Designing a minibinder for the LeuA allosteric domain

Our target is a protein from the Terrabacteria group that contains the allosteric (dimerisation) domain of 2-isopropylmalate synthase, LeuA.

Here is the target's sequence: MSARLKLEDVHCTVDGLVTVARVRLSHRGRSASGTASARTTEGIWRHVVAEAALSAVREIIDGNLDVTLDAVAEVGSGRHPIIVVTMAMGRGRNEVFLSGTASLQGDRVAAVAKAVLHGLNRWVEPFLAIAASSSSVGPRPSGPLPRIRSN

And here is the starting minibinder: SLSIEEKVKKAEEKQAEIRKVAVEKIKEGADAMEIAQFLLDKADYIEAIFPEEYNEDLFLDMNYDFVSSVIEEALSYQKYIKLKNQ

Folding the sequences together gives this model.
Amino acid sequence: MSARLKLEDVHCTVDGLVTVARVRLSHRGRSASGTASARTTEGIWRHVVAEAALSAVREIIDGNLDVTLDAVAEVGSGRHPIIVVTMAMGRGRNEVFLSGTASLQGDRVAAVAKAVLHGLNRWVEPFLAIAASSSSVGPRPSGPLPRIRSN
Amino acid sequence: SLSIEEKVKKAEEKQAEIRKVAVEKIKEGADAMEIAQFLLDKADYIEAIFPEEYNEDLFLDMNYDFVSSVIEEALSYQKYIKLKNQ
Repeated sequence: MSARLKLEDVHCTVDGLVTVARVRLSHRGRSASGTASARTTEGIWRHVVAEAALSAVREIIDGNLDVTLDAVAEVGSGRHPIIVVTMAMGRGRNEVFLSGTASLQGDRVAAVAKAVLHGLNRWVEPFLAIAASSSSVGPRPSGPLPRIRSN
Repeated sequence: SLSIEEKVKKAEEKQAEIRKVAVEKIKEGADAMEIAQFLLDKADYIEAIFPEEYNEDLFLDMNYDFVSSVIEEALSYQKYIKLKNQ
């Protein structure tokens, strides 16, 4: 995870009128926050948290990442329910679709933010690598390698 | 028993098989969330191949990039079909 954003904090508050979320991210000692809000409706908190996460990503990369949130849904087969986030990213005149997932077993608010980060990590790595160019310490993990470790 | 490297290869082969079926479902009109559900329903291979190593972290490590990749393929196909039909 050394080349990836770290989720430091997620807050979501709901009053009868407004749902507000804040997400804080860090990378190699840099930190940034994003916020989002919407009129409170049933279930809107998922979308608001995801939007706050996108806002935080835009802040920490200090660049133009043309990504819009498409959907946030809970999907489950009973064993391991997950959050699925879908997004669209503009690249010139074209559109690329992104998806991220995270486990719902635990902090559900954090799971939404984690799913956003999961879908974006490989796309933000170039911005993070440029910002950290003076601290390169060898080859970074990349590609579709298995993540299973023998210990 | 199999080495970890051999188990990883079997898991990758299983993922390739599952992806082929998922692509056919995409072509038949399944949406992204139906594909996500199908992939979760097919995730038992992880425990079957890695019974001694299996835990929630392994499930997450093996499954989430695969699921997201297939969902992205489904979304791209849906966009392609929508444009083709305009």

All the structures and binding effects we discuss are computed predictions, not laboratory measurements.

Round one changes the binder's Leu75 to Ala and Ser76 to Val, both in its third helix. Leu75 rests against the target's Thr86 and Phe97, while Ser76 only grazes that phenylalanine. The pair is predicted to diminish binding. Ala75 still reaches Phe97 but not Thr86, and the binder shifts, losing the salt bridge from its Glu47 to the target's Arg79. The shorter side chain probably leaves these strands poorly covered, though either substitution could contribute.

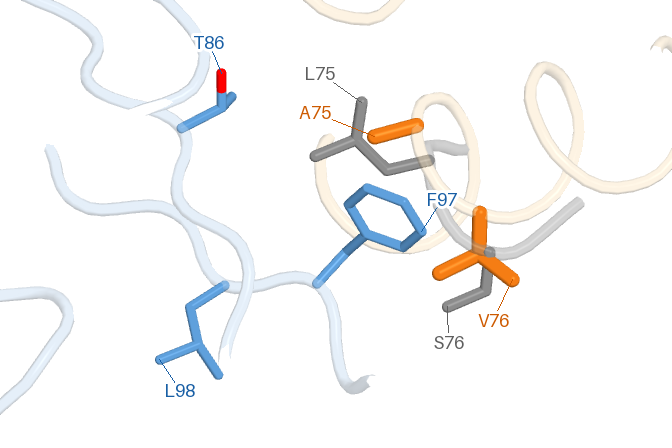
Leu75 to Ala and Ser76 to Val near the target's Thr86 and Phe97, with old side chains gray, new ones orange and target residues blue. Dashes in these pictures mark polar contacts in a single prediction; a bond that most other predictions lack is treated as absent in the text.

Round two returns to the starting design with Met62 to Asp and Glu72 to Tyr. Met62 has no lasting target contact. Glu72 lies against the target's Leu98 and Ser99, hydrogen bonds to the Ser99 backbone and forms a salt bridge with Arg122. The result is computed to be strongly unfavorable. No reliable bound arrangement emerges, so we can only suspect the lost salt bridge, or a helix unsettled by aspartate.

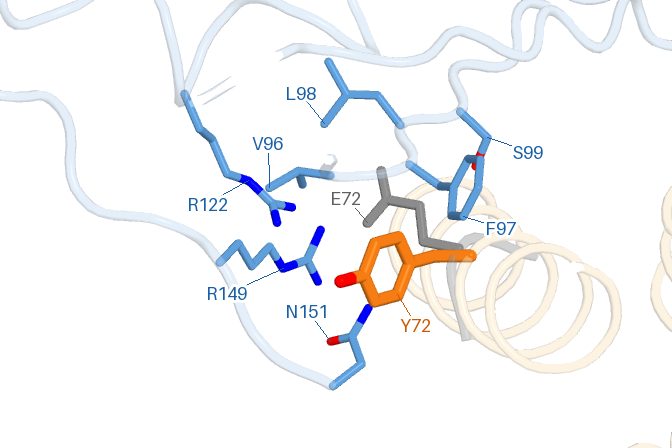
Glu72 to Tyr, with the target's Leu98, Ser99 and Arg122.

Next come Tyr64 to Gln and Asp65 to Gln, in the same helix. Tyr64 covers the target's Ile82, Thr101, Ala102 and Ser103 and hydrogen bonds to the Ser103 backbone, while Asp65 bonds to the target's His118. Together they are predicted to be neutral, and we keep the starting design. Gln64 now leans on His118, and Gln65 has no stable partner. The original contacts seem to be replaceable.

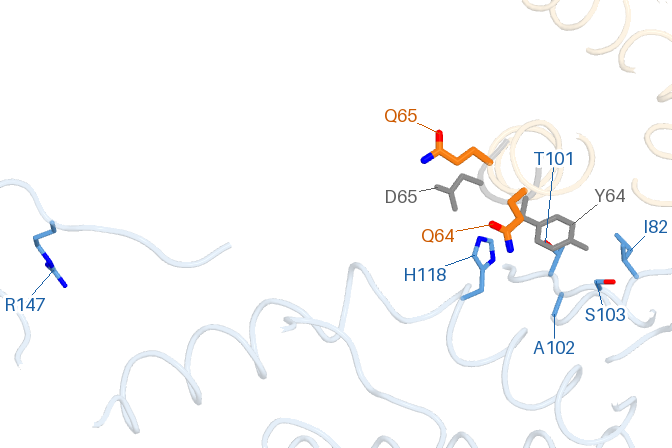
Tyr64 to Gln and Asp65 to Gln, near the target's Ile82, Thr101, Ser103 and His118.

Round four takes Glu72 to Gln and Lys79 to Val. Glu72 pairs with the target's Arg122, and Lys79 pairs with the target's Glu95 while lying across Phe97. This is expected to reduce affinity sharply. Both new side chains touch Phe97, but neither can form a salt bridge. Charge pairing looks important along this end of the helix, although we cannot divide the cost between the positions.

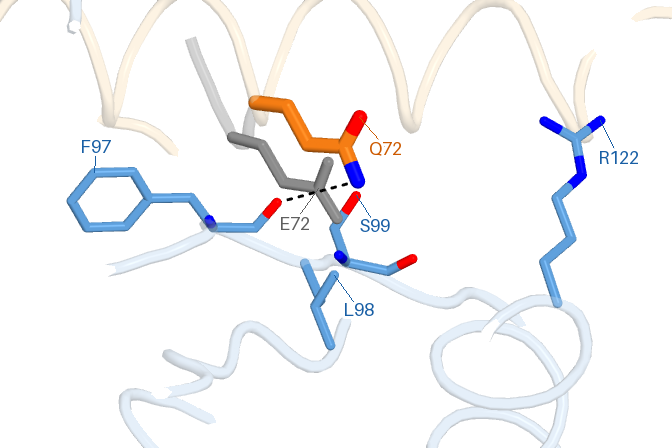
Glu72 to Gln, beside the target's Phe97, Leu98, Ser99 and Arg122.

Round five combines Glu72 to Gln with Asp41 to Asn, at a second-helix position that has no regular target contact. This too is predicted to be strongly deleterious. Asn41 just brushes the target's Ser77, and Gln72 touches only the target's Phe97, without the links to Ser99 and Arg122. Each pair that removes Glu72 has now fared badly, which suggests that its negative charge matters, since even the similarly shaped glutamine does not seem to stand in.

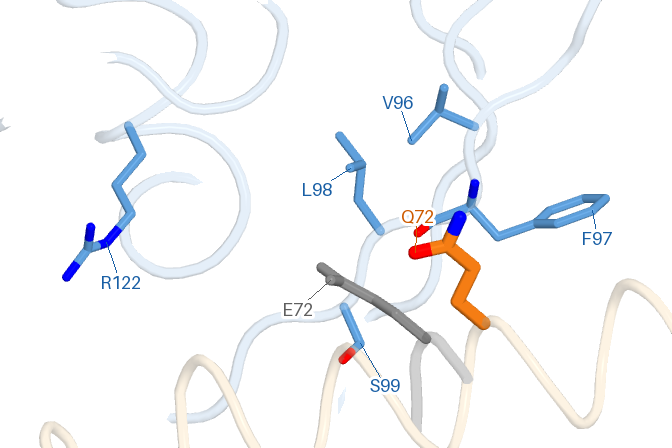
Glu72 to Gln, with the target's Val96 through Ser99 and Arg122.

In round six we have Phe50 to Leu, in a loop with no consistent target contact, and Phe59 to Asp, replacing a third-helix ring that rests on the target's His80. The predicted effect is neutral, and neither is kept. The ring contact goes, the binder shifts, and its Ser68 gains a hydrogen bond to the target's Thr101. Perhaps the ring adds little, or the shift compensates.

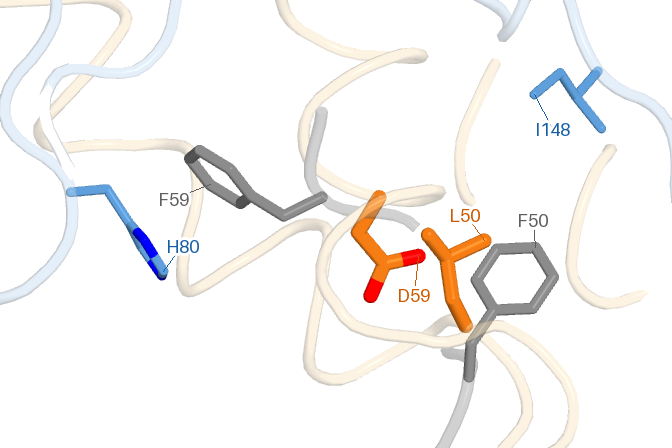
Phe59 to Asp and Phe50 to Leu, with the target's His80 and Ile148.

Round seven is a single substitution, Asp61 to Tyr, at a third-helix position without a steady partner on the target. It is predicted to be neutral and is not retained. The binder's Val67 picks up a contact with the target's Thr101, but the tyrosine itself stays unengaged, which may be why so little changes.

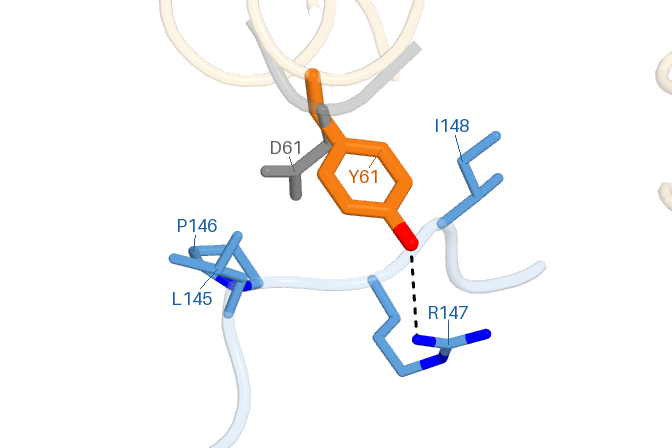
Asp61 to Tyr, with the target's Leu145 through Ile148.

Round eight brings Ile4 to Val, in the first helix and outside the interface, and Tyr64 to Leu, replacing the ring over the target's Ile82 and Thr101 through Ser103. The pair is predicted to boost binding and becomes the running best. Leu64 gives up Ser103 but keeps the other neighbors, and both its backbone and the binder's Ser68 hydrogen bond to Thr101. A more compact hydrophobic side chain may seat the helix better, though Val4 could also contribute.

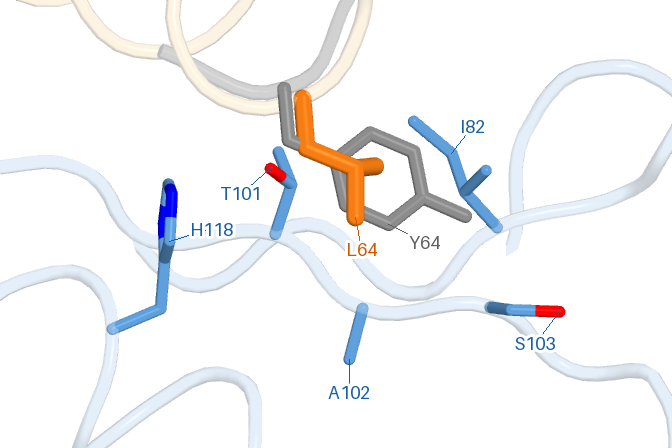
Tyr64 to Leu, among the target's Ile82, Thr101, Ala102 and Ser103.

On that new design, round nine changes Ser76 to Glu, where the serine hardly reaches the target's Phe97. Affinity is expected to stay about the same, so the serine remains. Glu76 hydrogen bonds to the Phe97 backbone, while the binder's Lys79 trades its salt bridge with the target's Glu95 for a bond to that residue's backbone. The gain and loss may cancel.

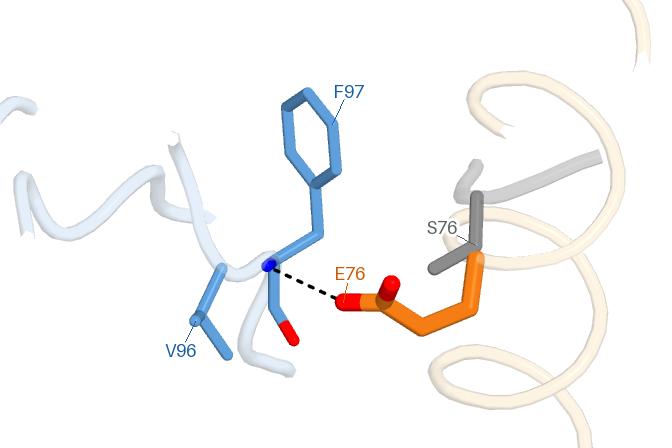
Ser76 to Glu, beside the target's Val96 and Phe97.

Round ten changes Ser68 to Ala, in the middle of the third helix. The serine sits on the target's Ser99 and hydrogen bonds to its backbone, as well as to Thr101 and His118. This is computed to be favorable, and Ala68 joins the running best. It keeps the Ser99 contact and none of those bonds, so contacts alone do not explain the gain. Alanine favors helices, and the hydroxyl's bonds may not have repaid the cost of removing it from water.

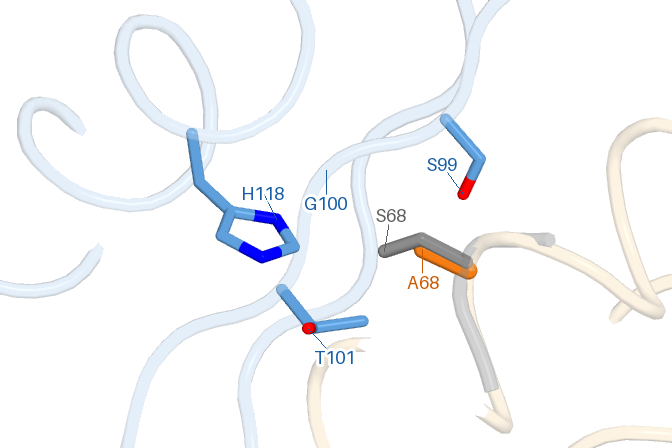
Ser68 to Ala, facing the target's Ser99, Gly100, Thr101 and His118.

We move to the second helix for Leu40 to Tyr. The leucine nestles against the target's Val75 and Ile82. The substitution is expected to reduce affinity. Yet tyrosine keeps both neighbors, adds the target's Gly76 and His80, and bonds to the His80 backbone. Those contacts offer no clear reason for the loss; perhaps the larger polar ring fits this hydrophobic patch less comfortably.

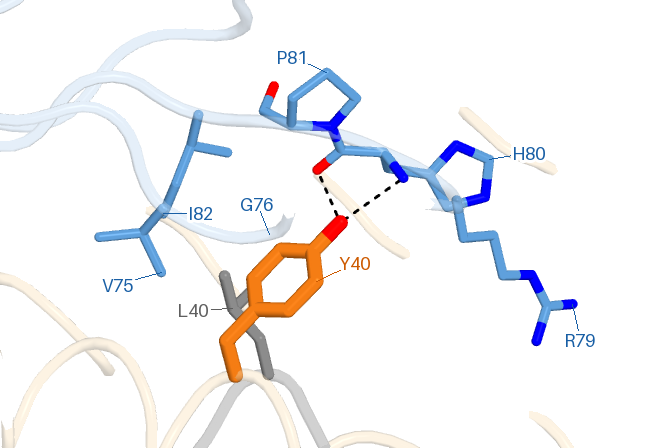
Leu40 to Tyr, near the target's Val75, Gly76, His80 and Ile82.

Round twelve pairs Glu56 to Asn with Ala68 to Glu. In the running best, these residues touch the target's His80 and Ser99, respectively. The combination is predicted to be deleterious. Glu68 spreads over the target's Ser99 through Thr101 and hydrogen bonds to Thr101 and His118, but Asn56 disengages, as do the binder's Phe59 and Leu60. A long, charged side chain at 68 may push the neighboring stretch of helix away.

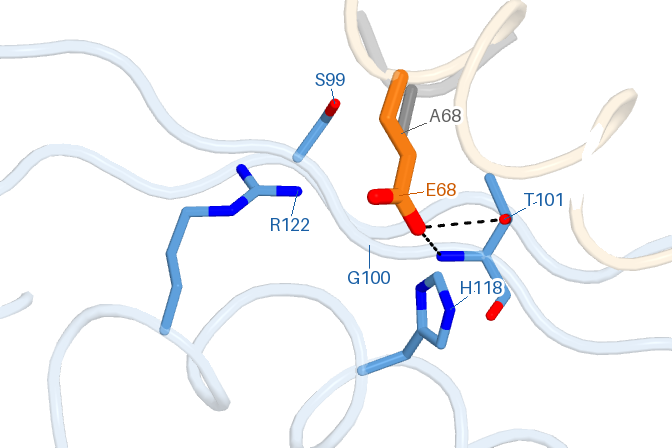
Ala68 to Glu, with the target's Ser99 through Thr101, His118 and Arg122.

Now consider Ala36 to Leu with Leu64 to Tyr. Ala36, in the second helix, meets the target's Val75, and Leu64 covers the target's Ile82, Thr101 and Ala102. These are predicted to diminish binding greatly, and the binder can no longer be placed with confidence. Added bulk on both helices may prevent a close fit. The starting design accommodates Tyr64, so that residue alone is unlikely to be the whole explanation.

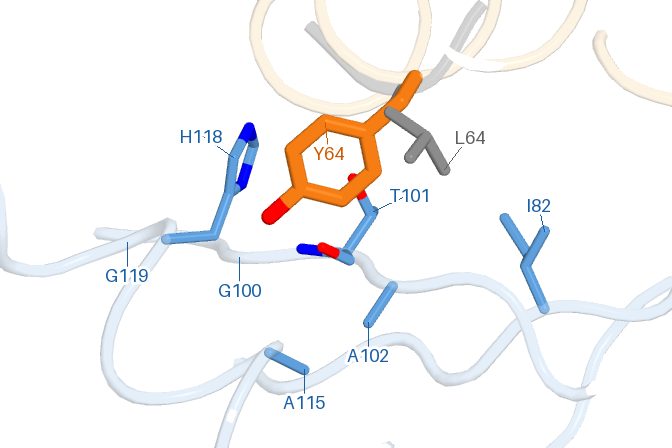
Leu64 to Tyr, with the variant laid onto the earlier design's pose near the target's Ile82, Thr101, Ala102 and His118.

Round fourteen tries Ala36 to Ser and Leu60 to Val, at positions touching the target's Val75 and Ser103, respectively. The outcome is computed to be unfavorable. Both new residues keep the same partners, so the cause is not evident. A hydroxyl may suit the nonpolar Val75 poorly, and both replacements are weaker helix formers.

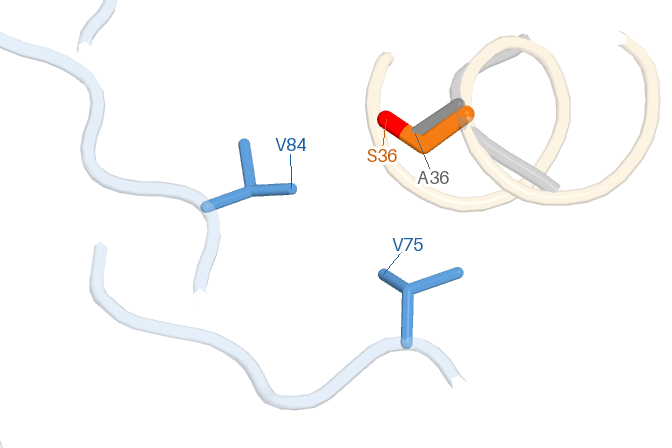
Ala36 to Ser, with the old binder laid onto the new pose beside the target's Val75 and Val84.

Round fifteen makes Gln37 to Asp and Asp65 to Lys. Gln37 lies along the target's Val75 and hydrogen bonds to the Gly76 backbone, while Asp65 bonds to the target's His118. We get a predicted reduction in affinity. Both hydrogen bonds disappear, although Asp37 still touches Val75. Aspartate is shorter than glutamine and lacks its donor group. Since Asp65 was replaced without net cost in round three, I suspect position 37, or the new positive charge at 65.

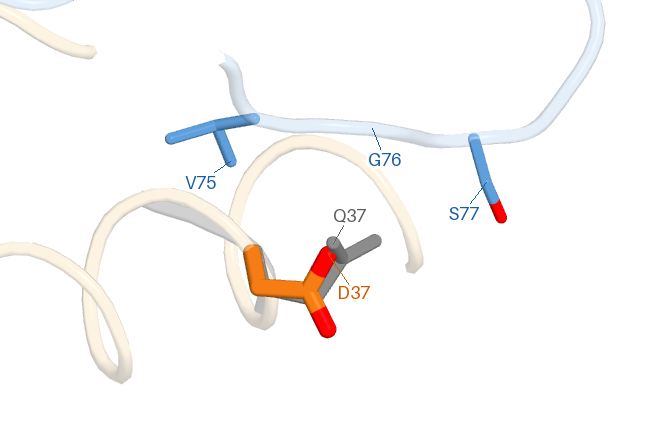
Gln37 to Asp, next to the target's Val75, Gly76 and Ser77.

Round sixteen revisits Ser76 to Glu, now with Ala68 in place and the serine still just skimming the target's Phe97. Again it is predicted to be neutral, and it is left out. The bond to the Phe97 backbone returns, and the binder's Lys79 again swaps its salt bridge with the target's Glu95 for a backbone bond, apparently an even exchange.

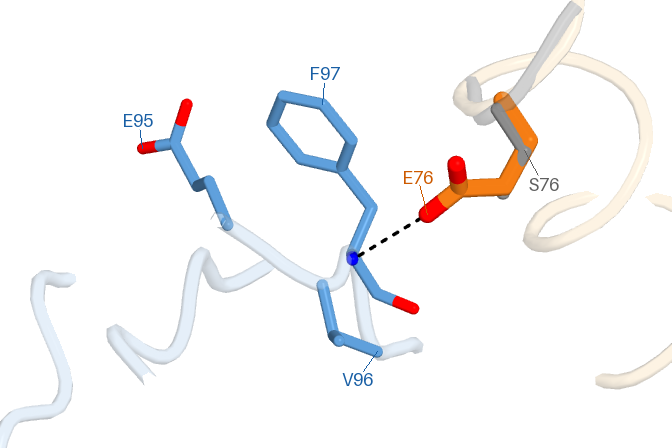
Ser76 to Glu, with the target's Glu95, Val96 and Phe97.

Next is Leu64 to Gln on its own, at the position covering the target's Ile82, Thr101 and Ala102. It is predicted to diminish binding. Glutamine bonds to the Thr101 backbone and touches the target's His118 but leaves Ile82, and the binder's Val67 loses Thr101. This supports a role for leucine's hydrophobic fit, and agrees with round three, where a glutamine variant only matched the tyrosine design.

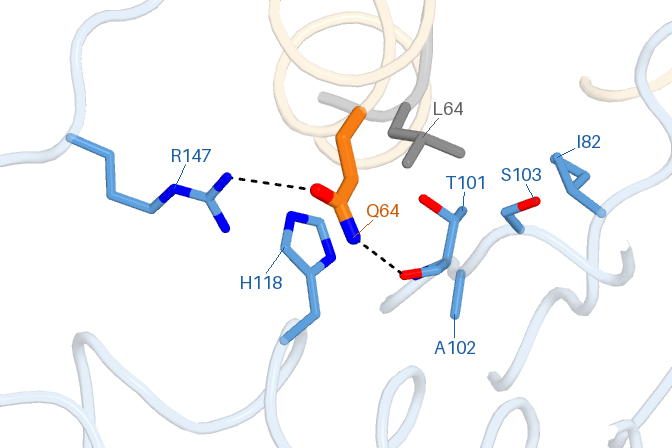
Leu64 to Gln, among the target's Ile82, Thr101, Ala102 and His118.

Round eighteen combines Met33 to Tyr with Leu64 to Tyr. Met33 reaches from the second helix to the target's Ala73 and Val84, and Leu64 occupies its patch around the target's Ile82. The pair is computed to be highly unfavorable. Tyr33 scarcely meets Ala73, and Tyr64 sits on the target's His118 instead. Both hydrophobic patches lose these partners, perhaps because the rigid rings cannot settle there together.

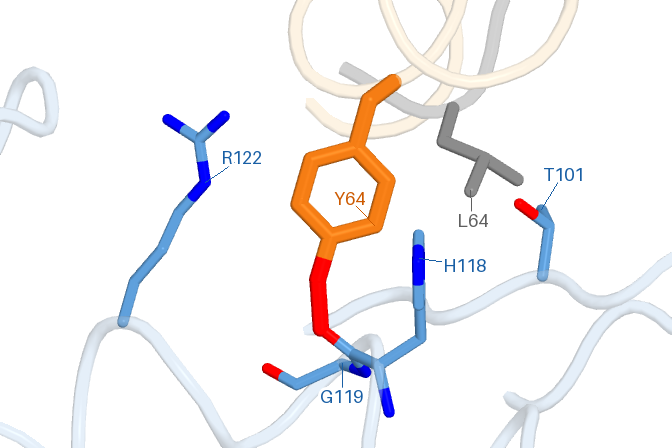
Leu64 to Tyr, with the old binder laid onto the new pose near the target's Thr101, His118 and Arg122.

Round nineteen changes Tyr54 to Glu and Ile71 to Val, both in the third helix. Tyr54 now only brushes the target's Arg79 and His80, while Ile71 contacts the target's Val84 and Ser99. The pair is expected to enhance affinity, and both are kept. Glu54 has no persistent partner and Val71 retains only Ser99, but the binder's Glu47 gains a hydrogen bond to His80 and its Val67 reaches the target's Ile82. The binder's Glu56 and Leu60 disengage. Valine may let the helix settle, or glutamate may complement the nearby Arg79; we cannot separate the effects.

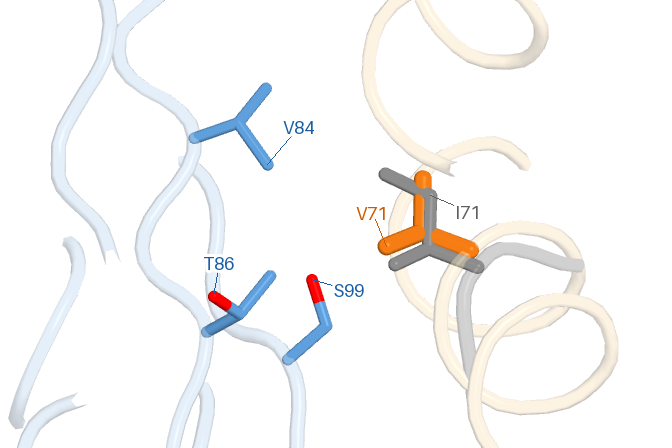
Ile71 to Val, near the target's Val84, Thr86 and Ser99.

That gives us the best design overall, carrying Ile4 to Val, Tyr54 to Glu, Tyr64 to Leu, Ser68 to Ala and Ile71 to Val. It is computed to be far more favorable than the start, with a confidently predicted interface.

Its sequence is: SLSVEEKVKKAEEKQAEIRKVAVEKIKEGADAMEIAQFLLDKADYIEAIFPEEENEDLFLDMNLDFVASVVEEALSYQKYIKLKNQ

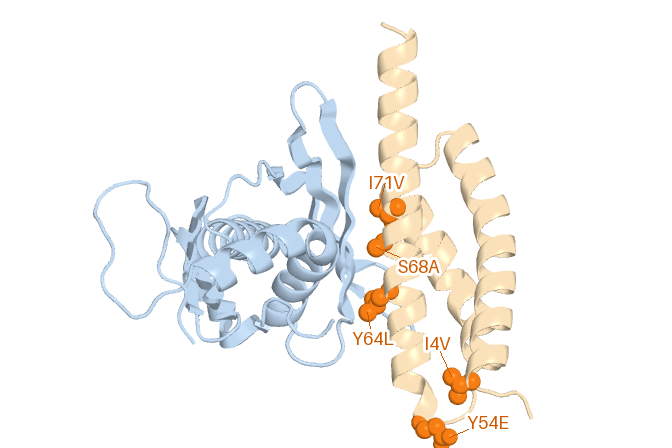
The whole final complex, with the target pale blue, the binder pale orange and side chains that differ from the start as orange spheres.

So what does this target want? The predictions favor two helices laid across its strands with modestly sized nonpolar side chains. On the binder's second helix, Met33, Ala36 and Leu40 cover the target's Ala73, Val75, Ile82 and Val84. On the third, Leu64 and Val67 meet the target's Ile82 and Thr101, small Ala68 and Val71 sit over its Ser99, and Leu75 spans its Thr86 and Phe97. The cleanest evidence is for leucine at 40 and 64 and alanine at 68.

Around that core, the predictions favor keeping the binder's Glu72 opposite the target's Arg122 and, less certainly, the binder's Gln37 for its hydrogen bond and Glu47 and Lys79 for their salt bridges. They argue against removing the charge at binder position 72, crowding the core with tyrosines, or putting polar side chains at 36, 64 and 68, though several of these warnings rest on paired substitutions. A close fit appears to do more for predicted binding here than extra contacts do.